A 70-residue minibinder against the KTSC domain-containing protein from Burkholderiaceae

The site on this target poses a mixed chemical problem. Greasy and aromatic side chains lie beside charged ones of both signs, and between them run threonines and stretches of exposed backbone that can take part in hydrogen bonds. A binder has to cover the greasy parts, pair with the charges and satisfy the polar backbone, all from one small helical surface. The target is a KTSC domain-containing protein from Burkholderiaceae, and the sequence used here may be one domain of it.

Target sequence: MTLAEYETTHALSVELDGVNYAGTYRVMTGTVVVHFANESKFASYAPNRPETVARWLLTDLCRKVESRRRKAAKK

Starting design: SLAERQAVAFIELMERLAAERAKSDAQMARLFDLALRAAREIARLVEARGGPLSPSEMSRYYREVERGLQ

Here is the predicted structure of the unmutated complex.
Amino acid sequence: MTLAEYETTHALSVELDGVNYAGTYRVMTGTVVVHFANESKFASYAPNRPETVARWLLTDLCRKVESRRRKAAKK
Amino acid sequence: SLAERQAVAFIELMERLAAERAKSDAQMARLFDLALRAAREIARLVEARGGPLSPSEMSRYYREVERGLQ
Repeated sequence: MTLAEYETTHALSVELDGVNYAGTYRVMTGTVVVHFANESKFASYAPNRPETVARWLLTDLCRKVESRRRKAAKK
Repeated sequence: SLAERQAVAFIELMERLAAERAKSDAQMARLFDLALRAAREIARLVEARGGPLSPSEMSRYYREVERGLQ
């Protein structure tokens, strides 16, 4: 990878229950880091493509954030 | 280029440090931010001097990133 590639922030979105969620990801040497709603999550991506893993992480983050928001709204 | 190779080598080293030391997702993201800033500075210095940073100079950047995790 080049330094410019390390510095690139990629846009990413997923759709859950008809709602579109937007986040970002960065790719390091063997790790992907996803950001959404001031939360972050990372994972090794091999043997998968970085974007594939980033989508999984964003999905997980979105579900976690929505769960917390629903609990906070009930209080 | 030599600047890019040395900067990328530093990033690869910091990614190994992150795998060993980061205790949270937020700390991993912060380490990568610190590592990329240091790598950019390393590339700038290598270009300016026309030669690689010494092992001791590289160690200083390593310690700076490591310290930023504490």

In the starting model, two binder helices meet the target. On helix 1, binder Glu4 packs against target Thr2 and hydrogen-bonds to the backbone of target Leu3. Binder Val8 and Ile11 lean on target Tyr6, and binder Glu15 forms a network of hydrogen bonds around target Thr29, Gly30 and Thr31. On helix 2, binder Asp25 and Met28 meet the target strand at Ser40 to Phe42, while binder Phe32 and Leu36 cover greasy ground that includes target Met28. Two salt bridges complete the helix 2 contacts, from binder Asp33 to target Arg26 and from binder Arg40 to target Glu7. Every structure and every effect on binding described here is computed, not measured in a laboratory. Each round applies its mutations to the template, meaning the best design so far.

1. Round 1 combines Glu15→Tyr, Asp25→Val and Leu36→Phe, and the trio is expected to reduce affinity by a large margin, so the template is unchanged. In the template, the Glu15 side chain hydrogen-bonds to target Thr29 and Thr31 and to the backbone from Thr29 to Thr31. Asp25 hydrogen-bonds to the backbone of target Phe42, and Leu36 packs against target Tyr6 and Met28. The model does not settle on a reliable arrangement for the variant, so its new contacts are unknown. A likely factor is that valine has no polar side chain with which to replace the hydrogen bond of Asp25, but three changes made together cannot be separated.

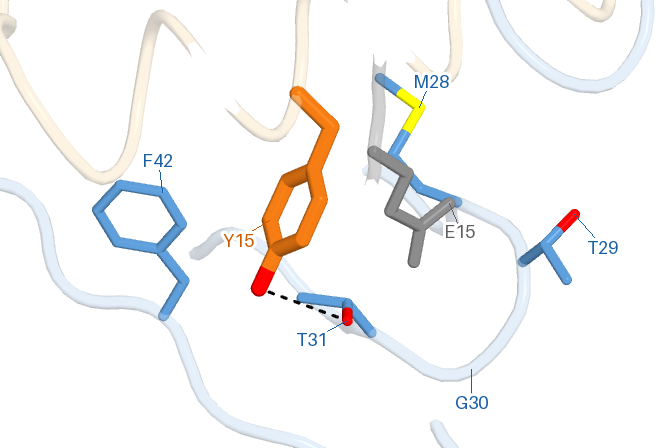
Close-up of Glu15→Tyr, with the old side chain in gray, the new one in orange and target residues Met28, Thr29, Gly30, Thr31 and Phe42 in blue. Here and below, any dashes link polar atoms that lie close in one sampled model; the text follows the consensus of the predictions, so the two can differ.

2. Round 2 returns to the same two acidic positions with Glu15→His and Asp25→Gln. Together they are expected to reduce affinity, and the template stays in place. Both replacements are still polar, yet both give up a negative charge. In the template, Glu15 serves the target's Thr29 to Thr31 segment and Asp25 serves the strand residues Ser40, Lys41 and Phe42. No dependable complex is predicted for the pair, so it is not known which of these contacts survive. The result hints that polarity alone is not enough at these sites, although it does not show which mutation costs more.

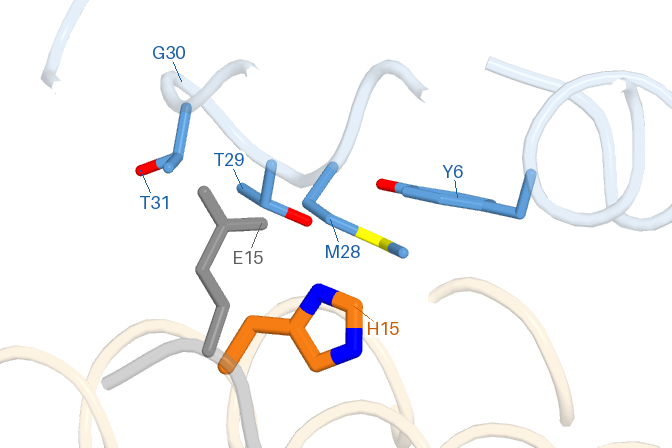
Close-up of Glu15→His, with target residues Tyr6, Met28, Thr29, Gly30 and Thr31.

3. Round 3 pairs Glu4→Phe with Leu36→Ile. The expected effect is again to reduce affinity, and neither mutation is kept. Glu4, near the start of helix 1, packs against target Thr2, and its side chain hydrogen-bonds to the backbone of target Leu3. Phenylalanine has a nonpolar side chain that cannot make that hydrogen bond, which probably contributes to the loss. Leu36→Ile is a much gentler swap, between two greasy side chains of equal size but different branching, at a position that packs against target Tyr6 and Met28. The variant's placement is uncertain, so the share of each mutation stays open.

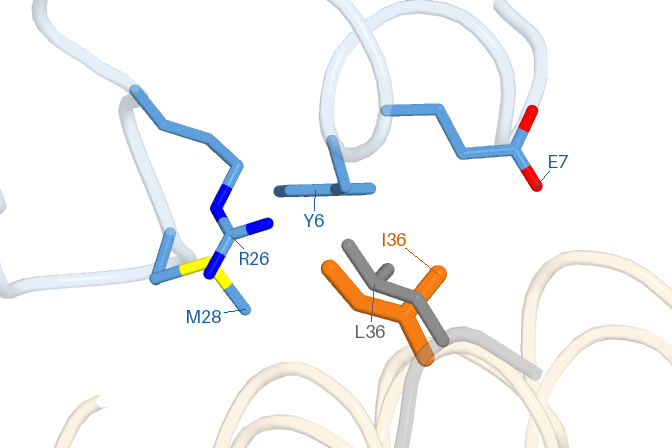
Close-up of Leu36→Ile, with target residues Tyr6, Glu7, Arg26 and Met28.

4. Round 4 makes three mutations, Glu4→Val, Ile11→Leu and Phe32→Ser, and they are expected to reduce affinity strongly. The template carries on without them. Phe32 sits in the middle of helix 2 and packs against target Met28, Thr31 and Val33, while Ile11 on helix 1 rests on target Tyr6. Serine is small and polar, so it can cover little of the greasy surface that phenylalanine covers, and this is a plausible part of the drop. Valine at position 4 also lacks the means to hydrogen-bond to target Leu3. The prediction offers no trustworthy picture of the new contacts.

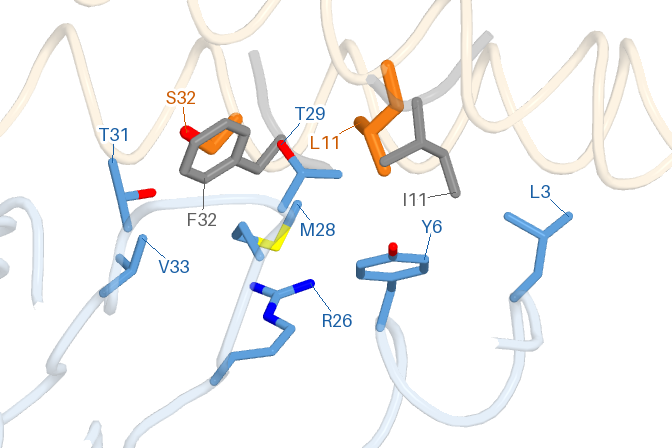
Close-up of Ile11→Leu and Phe32→Ser, with target residues Leu3, Tyr6, Arg26, Met28, Thr29, Thr31 and Val33.

5. Round 5 brings in Glu15→Gln, Leu36→Arg and Arg40→Phe. This set is expected to reduce affinity greatly, and the template holds. Arg40, toward the end of the contact surface on helix 2, forms a salt bridge with target Glu7. Phenylalanine is uncharged and must lose that bridge, a probable contributor to the result. One turn earlier on the helix, a charged arginine takes the place of the leucine that packs against target Tyr6 and Met28. Glutamine at 15 keeps the length of glutamate but not its charge. The pose is unresolved, and the three effects remain entangled.

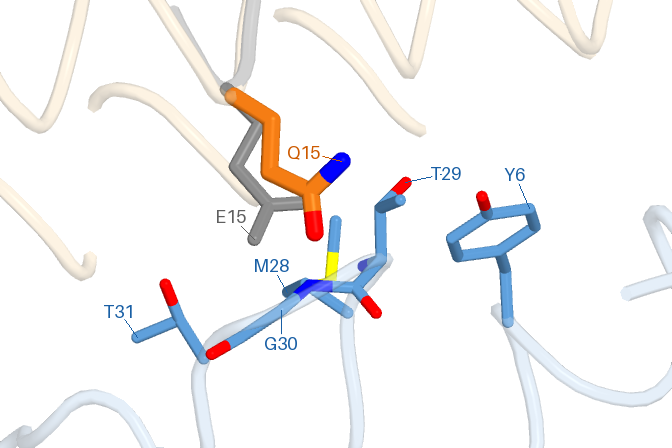
Close-up of Glu15→Gln, with the variant laid onto the earlier design's pose and target residues Tyr6, Met28, Thr29, Gly30 and Thr31.

6. Round 6 tests Glu12→Arg with Met28→Tyr, and the pair is expected to leave affinity about the same. With no gain to carry forward, the template is retained. Residue 12 lies at the margin of the interface, making only slight contact with target Tyr6 and Thr29 both before and after. At position 28, methionine packs against target Phe42. Tyrosine keeps that contact, adds packing on target Val33 and gains a hydrogen bond to target Thr31. Meanwhile, binder Glu15 loses its packing on target Met28 and its hydrogen bonds to the backbone of target Gly30 and Thr31. New contacts at one site may therefore be offset by lost ones at another.

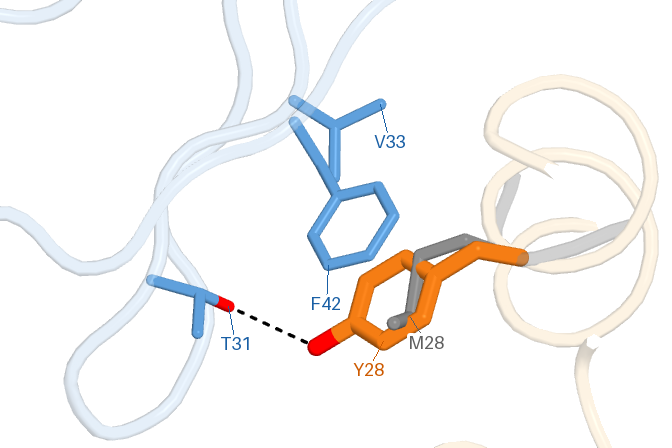
Close-up of Met28→Tyr, with target residues Thr31, Val33 and Phe42.

7. Round 7 also works at position 28, with Met28→Arg alongside Gly51→Ser. Here the two mutations are expected to enhance affinity, and both enter the template. Arg28 still packs against target Phe42, as methionine did. Nearby, binder Ala29 now packs on Phe42 as well, and binder Phe32 reaches target Arg26. Against this, Glu15 gives up its hydrogen bonds to Thr31 and to the backbone of Gly30 and Thr31, keeping those to Thr29. Residue 51 is in a loop with no steady target contact in either design. The additional packing on helix 2 may help, but the contacts do not show how the gain divides between the two mutations.

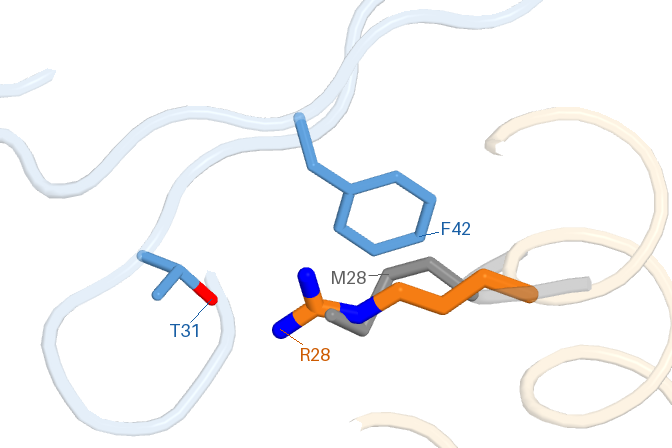
Close-up of Met28→Arg, with target residues Thr31 and Phe42.

8. Round 8 changes two neighbors on the target-facing side of helix 2, Ala29→Lys and Phe32→Val. It is expected to reduce affinity sharply, and the template keeps both original residues. Ala29 packs against target Phe42, while Phe32 now covers target Tyr6, Arg26 and Met28. Valine is greasy but much smaller than phenylalanine, so it probably leaves part of that surface uncovered. Lysine puts a long charged chain where a small one had fitted. Because the variant's pose is not reliable, the blame cannot be assigned to one or the other.

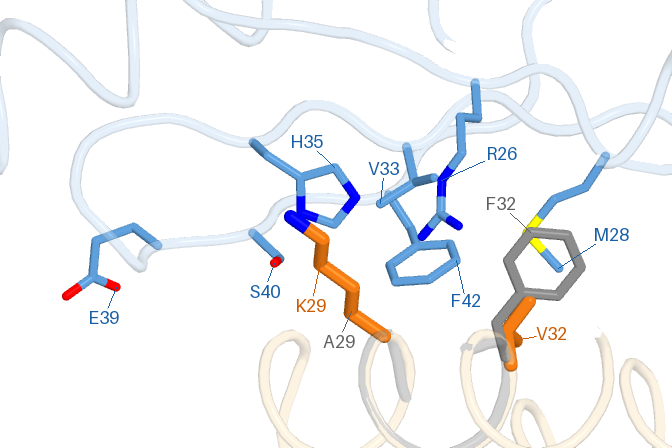
Close-up of Phe32→Val and Ala29→Lys, with the variant laid onto the earlier design's pose and target residues Arg26, Met28, Val33, His35, Glu39, Ser40 and Phe42.

9. Round 9 consists of Asp25→Ser and Leu36→Glu, and a large fall is forecast: the pair is expected to reduce affinity far below that of the template, which stands. Asp25 packs against target Lys41 and Phe42 and hydrogen-bonds through its side chain to the backbone of Phe42. Serine is shorter and uncharged. Leu36 packs against target Tyr6, and glutamate replaces its greasy surface with a negative charge, a likely source of some of the harm. How the variant would sit on the target is not clear from the model.

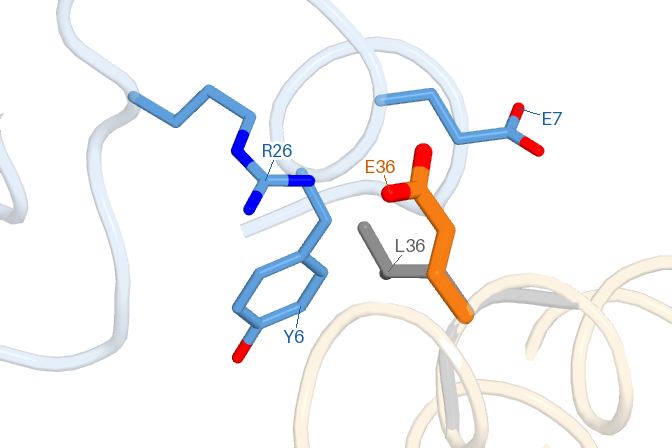
Close-up of Leu36→Glu, with the variant laid onto the earlier design's pose and target residues Tyr6, Glu7 and Arg26.

10. Round 10 places three polar residues along helix 2 through Ala26→Asp, Phe32→Arg and Leu36→His. Affinity is expected to be reduced heavily, and none of the three is adopted. Ala26 only grazes target Ser40, so it has little contact to lose. Phe32 and Leu36 matter more to the packing, the first covering target Tyr6, Arg26 and Met28 and the second resting on Tyr6. Arginine at 32 also brings a positive charge close to target Arg26, and like charges repel, which may add to the cost. The new arrangement is not predicted with any certainty.

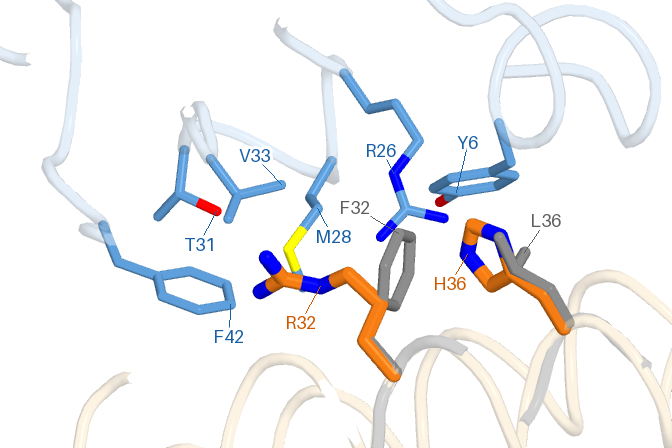
Close-up of Leu36→His and Phe32→Arg, with the variant laid onto the earlier design's pose and target residues Tyr6, Arg26, Met28, Thr31, Val33 and Phe42.

11. Round 11 contains Glu15→Asn, Arg28→Lys and Phe32→Trp. The combination is expected to reduce affinity by a wide margin, leaving the template as it was. Arg28→Lys preserves the positive charge beside target Phe42, and Phe32→Trp preserves an aromatic side chain, though a larger one. Glu15→Asn gives up the negative charge and is also shorter, so it may reach target Thr29 and Met28 less well. No firm structure is available to test that idea, and the bulk of tryptophan could matter too.

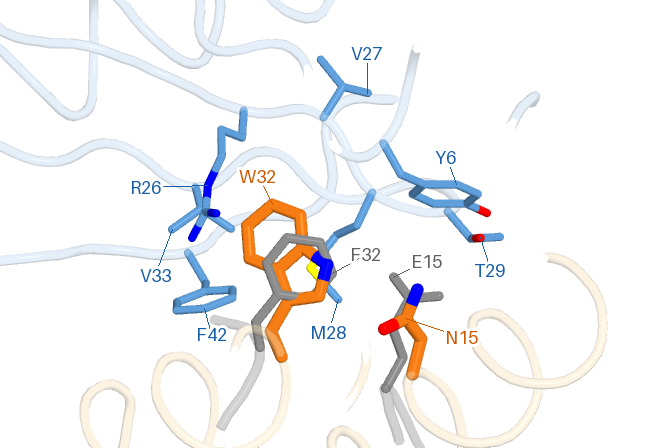
Close-up of Phe32→Trp and Glu15→Asn, with target residues Tyr6, Arg26, Val27, Met28, Thr29, Val33 and Phe42.

12. Round 12 moves away from the interface with Leu45→Arg and Ser59→Ala. The two are expected to enhance affinity, and the template now includes both. Residue 45 lies near the end of helix 2 and residue 59 is in helix 3. Neither has a steady contact with the target before or after the change, so the contacts do not explain the benefit. An effect on the binder itself is conceivable, but nothing in the model demonstrates it, and the two mutations are not tested apart.

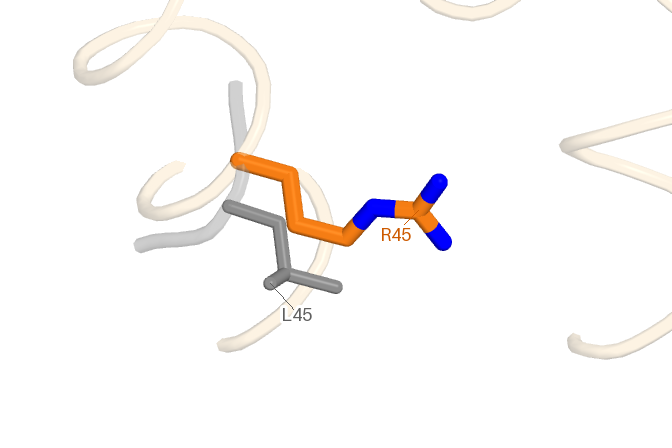
Close-up of Leu45→Arg, where no target residue is close enough to be drawn.

13. Round 13 joins Glu4→Ile to Glu15→Gln, and it is expected to reduce affinity severely. The template retains both glutamates. This time the variant's contacts can be read. Gln15 still packs against target Met28 and hydrogen-bonds to Thr29 and its backbone, and it adds a hydrogen bond to target Tyr6. Ile4, by contrast, only brushes target Leu3, having lost the hydrogen bond to its backbone and the packing on Thr2. Binder Val8 also loses its packing on Tyr6, while Glu12 gains a hydrogen bond to Tyr6 and Arg40 gains packing on target Glu7. The missing polar contact at position 4 is a reasonable suspect, though the loss of charge at 15 cannot be excluded.

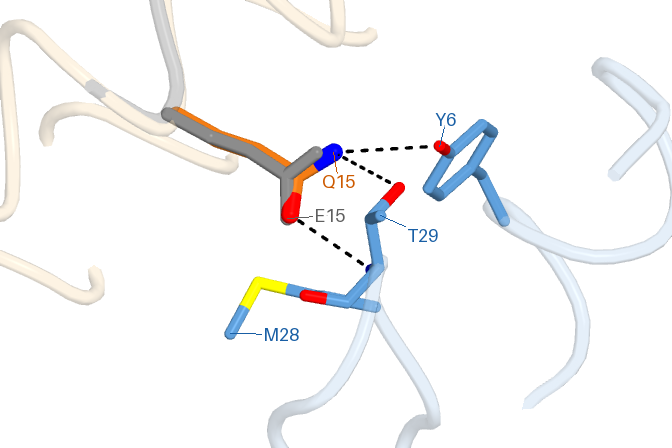
Close-up of Glu15→Gln, with target residues Tyr6, Met28 and Thr29.

14. Round 14 pairs Glu15→Asp with Arg28→Glu. The outcome is another large expected reduction in affinity, and the template is not altered. Asp15 keeps the negative charge and the hydrogen bonds to target Thr29, but it no longer packs against target Met28, as might be expected of a shorter side chain. Glu28 still packs on target Phe42 despite its reversed charge. Around them, Val8 loses its packing on target Tyr6, Asp25 on target Lys41 and Ala29 on Phe42. The damage is thus spread over both helices, and neither mutation can be held solely responsible.

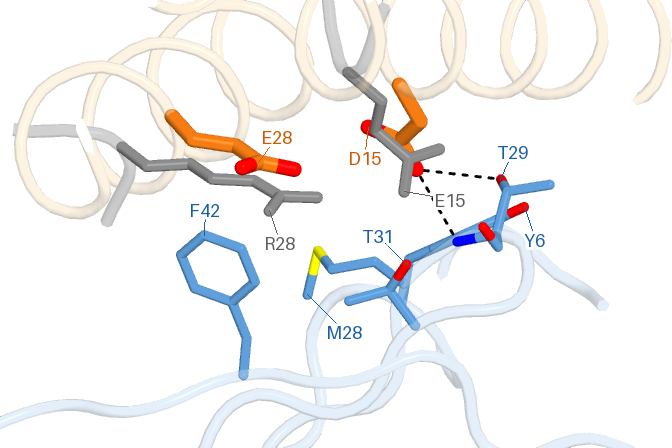
Close-up of Glu15→Asp and Arg28→Glu, with target residues Tyr6, Met28, Thr29, Thr31 and Phe42.

15. Round 15 puts Phe32→Ser together with Arg45→Glu, and the two are expected to reduce affinity by a large amount. Phenylalanine and arginine therefore remain in the template. The binder now sits differently on the target. Ser32 packs only against target Thr29, whereas Phe32 covers Tyr6, Arg26 and Met28. Such a small polar residue probably cannot hold the greasy patch that helps to fix the original arrangement. Residue 45 has no steady target contact in either case, so the contacts say nothing about its share.

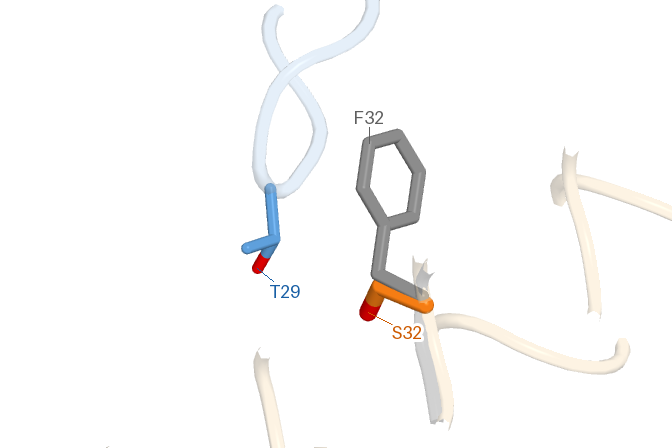
Close-up of Phe32→Ser, with the old binder laid onto the new pose and target residue Thr29.

16. Round 16 examines two alanines of helix 2 with Ala29→Asn and Ala39→Gly. They are expected to reduce affinity markedly, and the template keeps its alanines. Ala29 packs against target Phe42, and Ala39 makes only slight contact with target Leu3. Asparagine is larger and more polar than alanine, a poorer match for the aromatic ring of Phe42, which may explain part of the loss. Glycine is also known to make helices more flexible. The modelled pose is too uncertain to weigh one against the other.

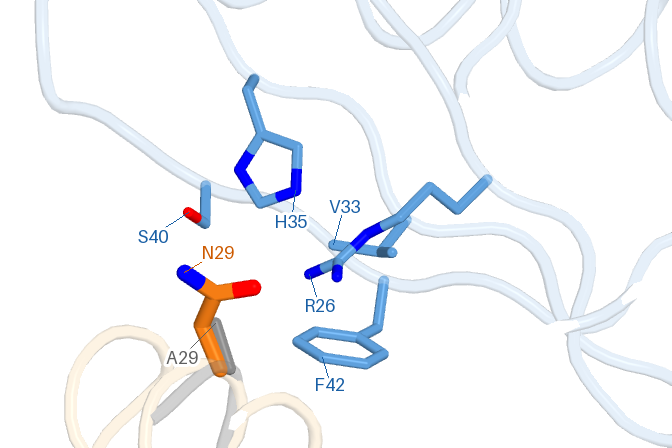
Close-up of Ala29→Asn, with the variant laid onto the earlier design's pose and target residues Arg26, Val33, His35, Ser40 and Phe42.

17. Round 17 alters three charged positions through Glu4→Met, Glu15→Lys and Arg40→Lys. They are expected to reduce affinity very substantially, and the template goes forward unchanged. Glu4 and Glu15 both hydrogen-bond to the target through their side chains, at Leu3 and Thr29 respectively, and Arg40 holds a salt bridge with target Glu7. Lysine at 40 keeps the positive charge that this bridge needs. At 15, however, lysine reverses the charge of glutamate, and this may be among the more harmful changes. The contacts of the variant are not dependably predicted.

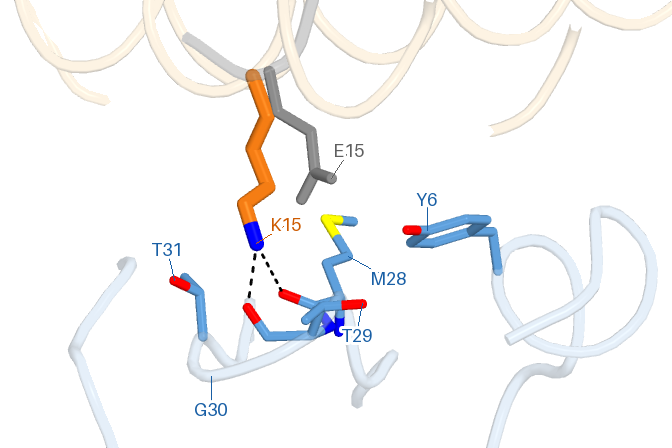
Close-up of Glu15→Lys, with target residues Tyr6, Met28, Thr29, Gly30 and Thr31.

18. Round 18 introduces Glu15→Tyr and Asp33→Arg, which are expected to reduce affinity by a great deal. The template still carries the two acids. Asp33, on helix 2, forms a salt bridge with target Arg26. Putting arginine there sets two positive charges near each other, so attraction likely gives way to repulsion. Tyrosine at 15 meanwhile replaces the glutamate that hydrogen-bonds to target Thr29 and packs on Met28. With no well-defined pose, the balance between the two losses is unknown.

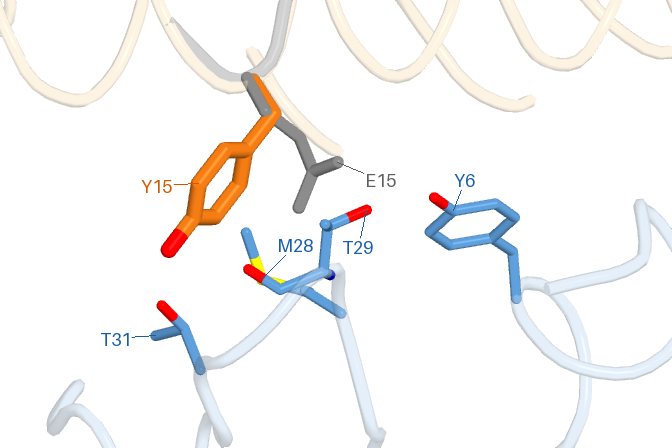
Close-up of Glu15→Tyr, with the variant laid onto the earlier design's pose and target residues Tyr6, Met28, Thr29 and Thr31.

19. Round 19 applies Phe32→Met, Ala38→His and Val46→Ala, all on helix 2. The set is expected to enhance affinity, and all three mutations join the template. Met32 packs against target Phe42 instead of target Tyr6, Arg26 and Met28. Elsewhere, binder Leu36 picks up packing on Arg26, while Val8 and Arg40 both gain packing on target Leu3. Glu4 loses its contact with target Thr2. Residues 38 and 46 have no steady target contact before or after. Methionine is greasy and flexible, which may let the neighboring side chains settle closer, but the separate contributions are unresolved.

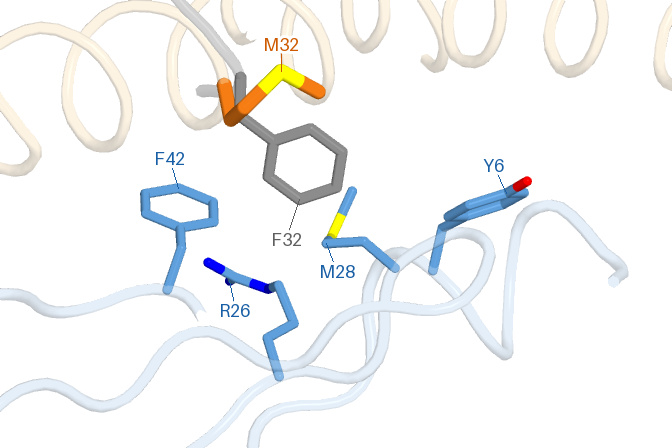
Close-up of Phe32→Met, with target residues Tyr6, Arg26, Met28 and Phe42.

The template after round 19 is the best design overall. It differs from the start by Met28→Arg, Phe32→Met, Ala38→His, Leu45→Arg, Val46→Ala, Gly51→Ser and Ser59→Ala, and is expected to have far higher affinity than the starting design.

Final design: SLAERQAVAFIELMERLAAERAKSDAQRARLMDLALRHAREIARRAEARGSPLSPSEMARYYREVERGLQ

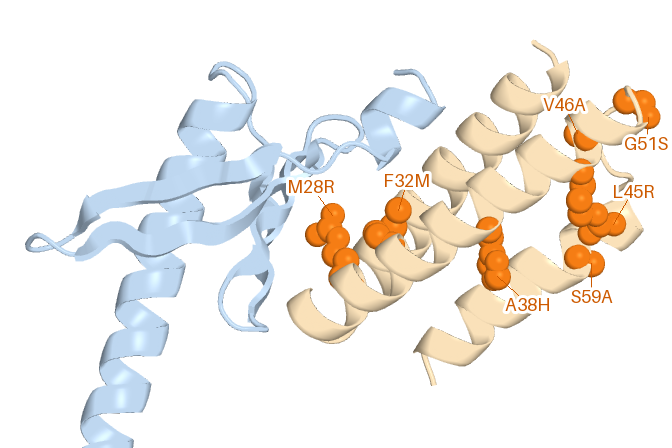
The whole final complex, with the target in pale blue, the binder in pale orange and the side chains that differ from the start as orange spheres.

What this target wants, according to the predictions, is a binder that keeps a polar and charged frame around a greasy center. On helix 1, they favor glutamate at position 4, where it hydrogen-bonds to the backbone of target Leu3; every replacement tried there is greasy, and every one appears in a losing combination. They also favor glutamate at 15, beside target Thr29 and Met28. Tyrosine, histidine, glutamine, asparagine, aspartate and lysine all fare worse there, which suggests that both length and charge count, although each came with other mutations. Val8 and Ile11 supply greasy contact with target Tyr6.

On helix 2, the predictions favor aspartate at 25 for the backbone of target Phe42, aspartate at 33 for target Arg26 and arginine at 40 for target Glu7. Leucine suits position 36 better than any aromatic, branched or charged alternative tried, and small alanine suits position 29 beside Phe42. Position 32 calls for a greasy side chain of good length: methionine appears in a winning set, while serine, valine, arginine and tryptophan appear only in losing ones. Position 28 is more tolerant, since tyrosine comes out level and arginine sits in a winning pair, but glutamate and lysine occur only in losing combinations.

The designs to avoid, on this evidence, are those that strip or reverse the charges facing the target, or put polar groups in the greasy center. Changes away from the interface, at 38, 45, 46, 51 and 59, accompany predicted gains that the contacts cannot explain, so they are best treated as leads to test one at a time.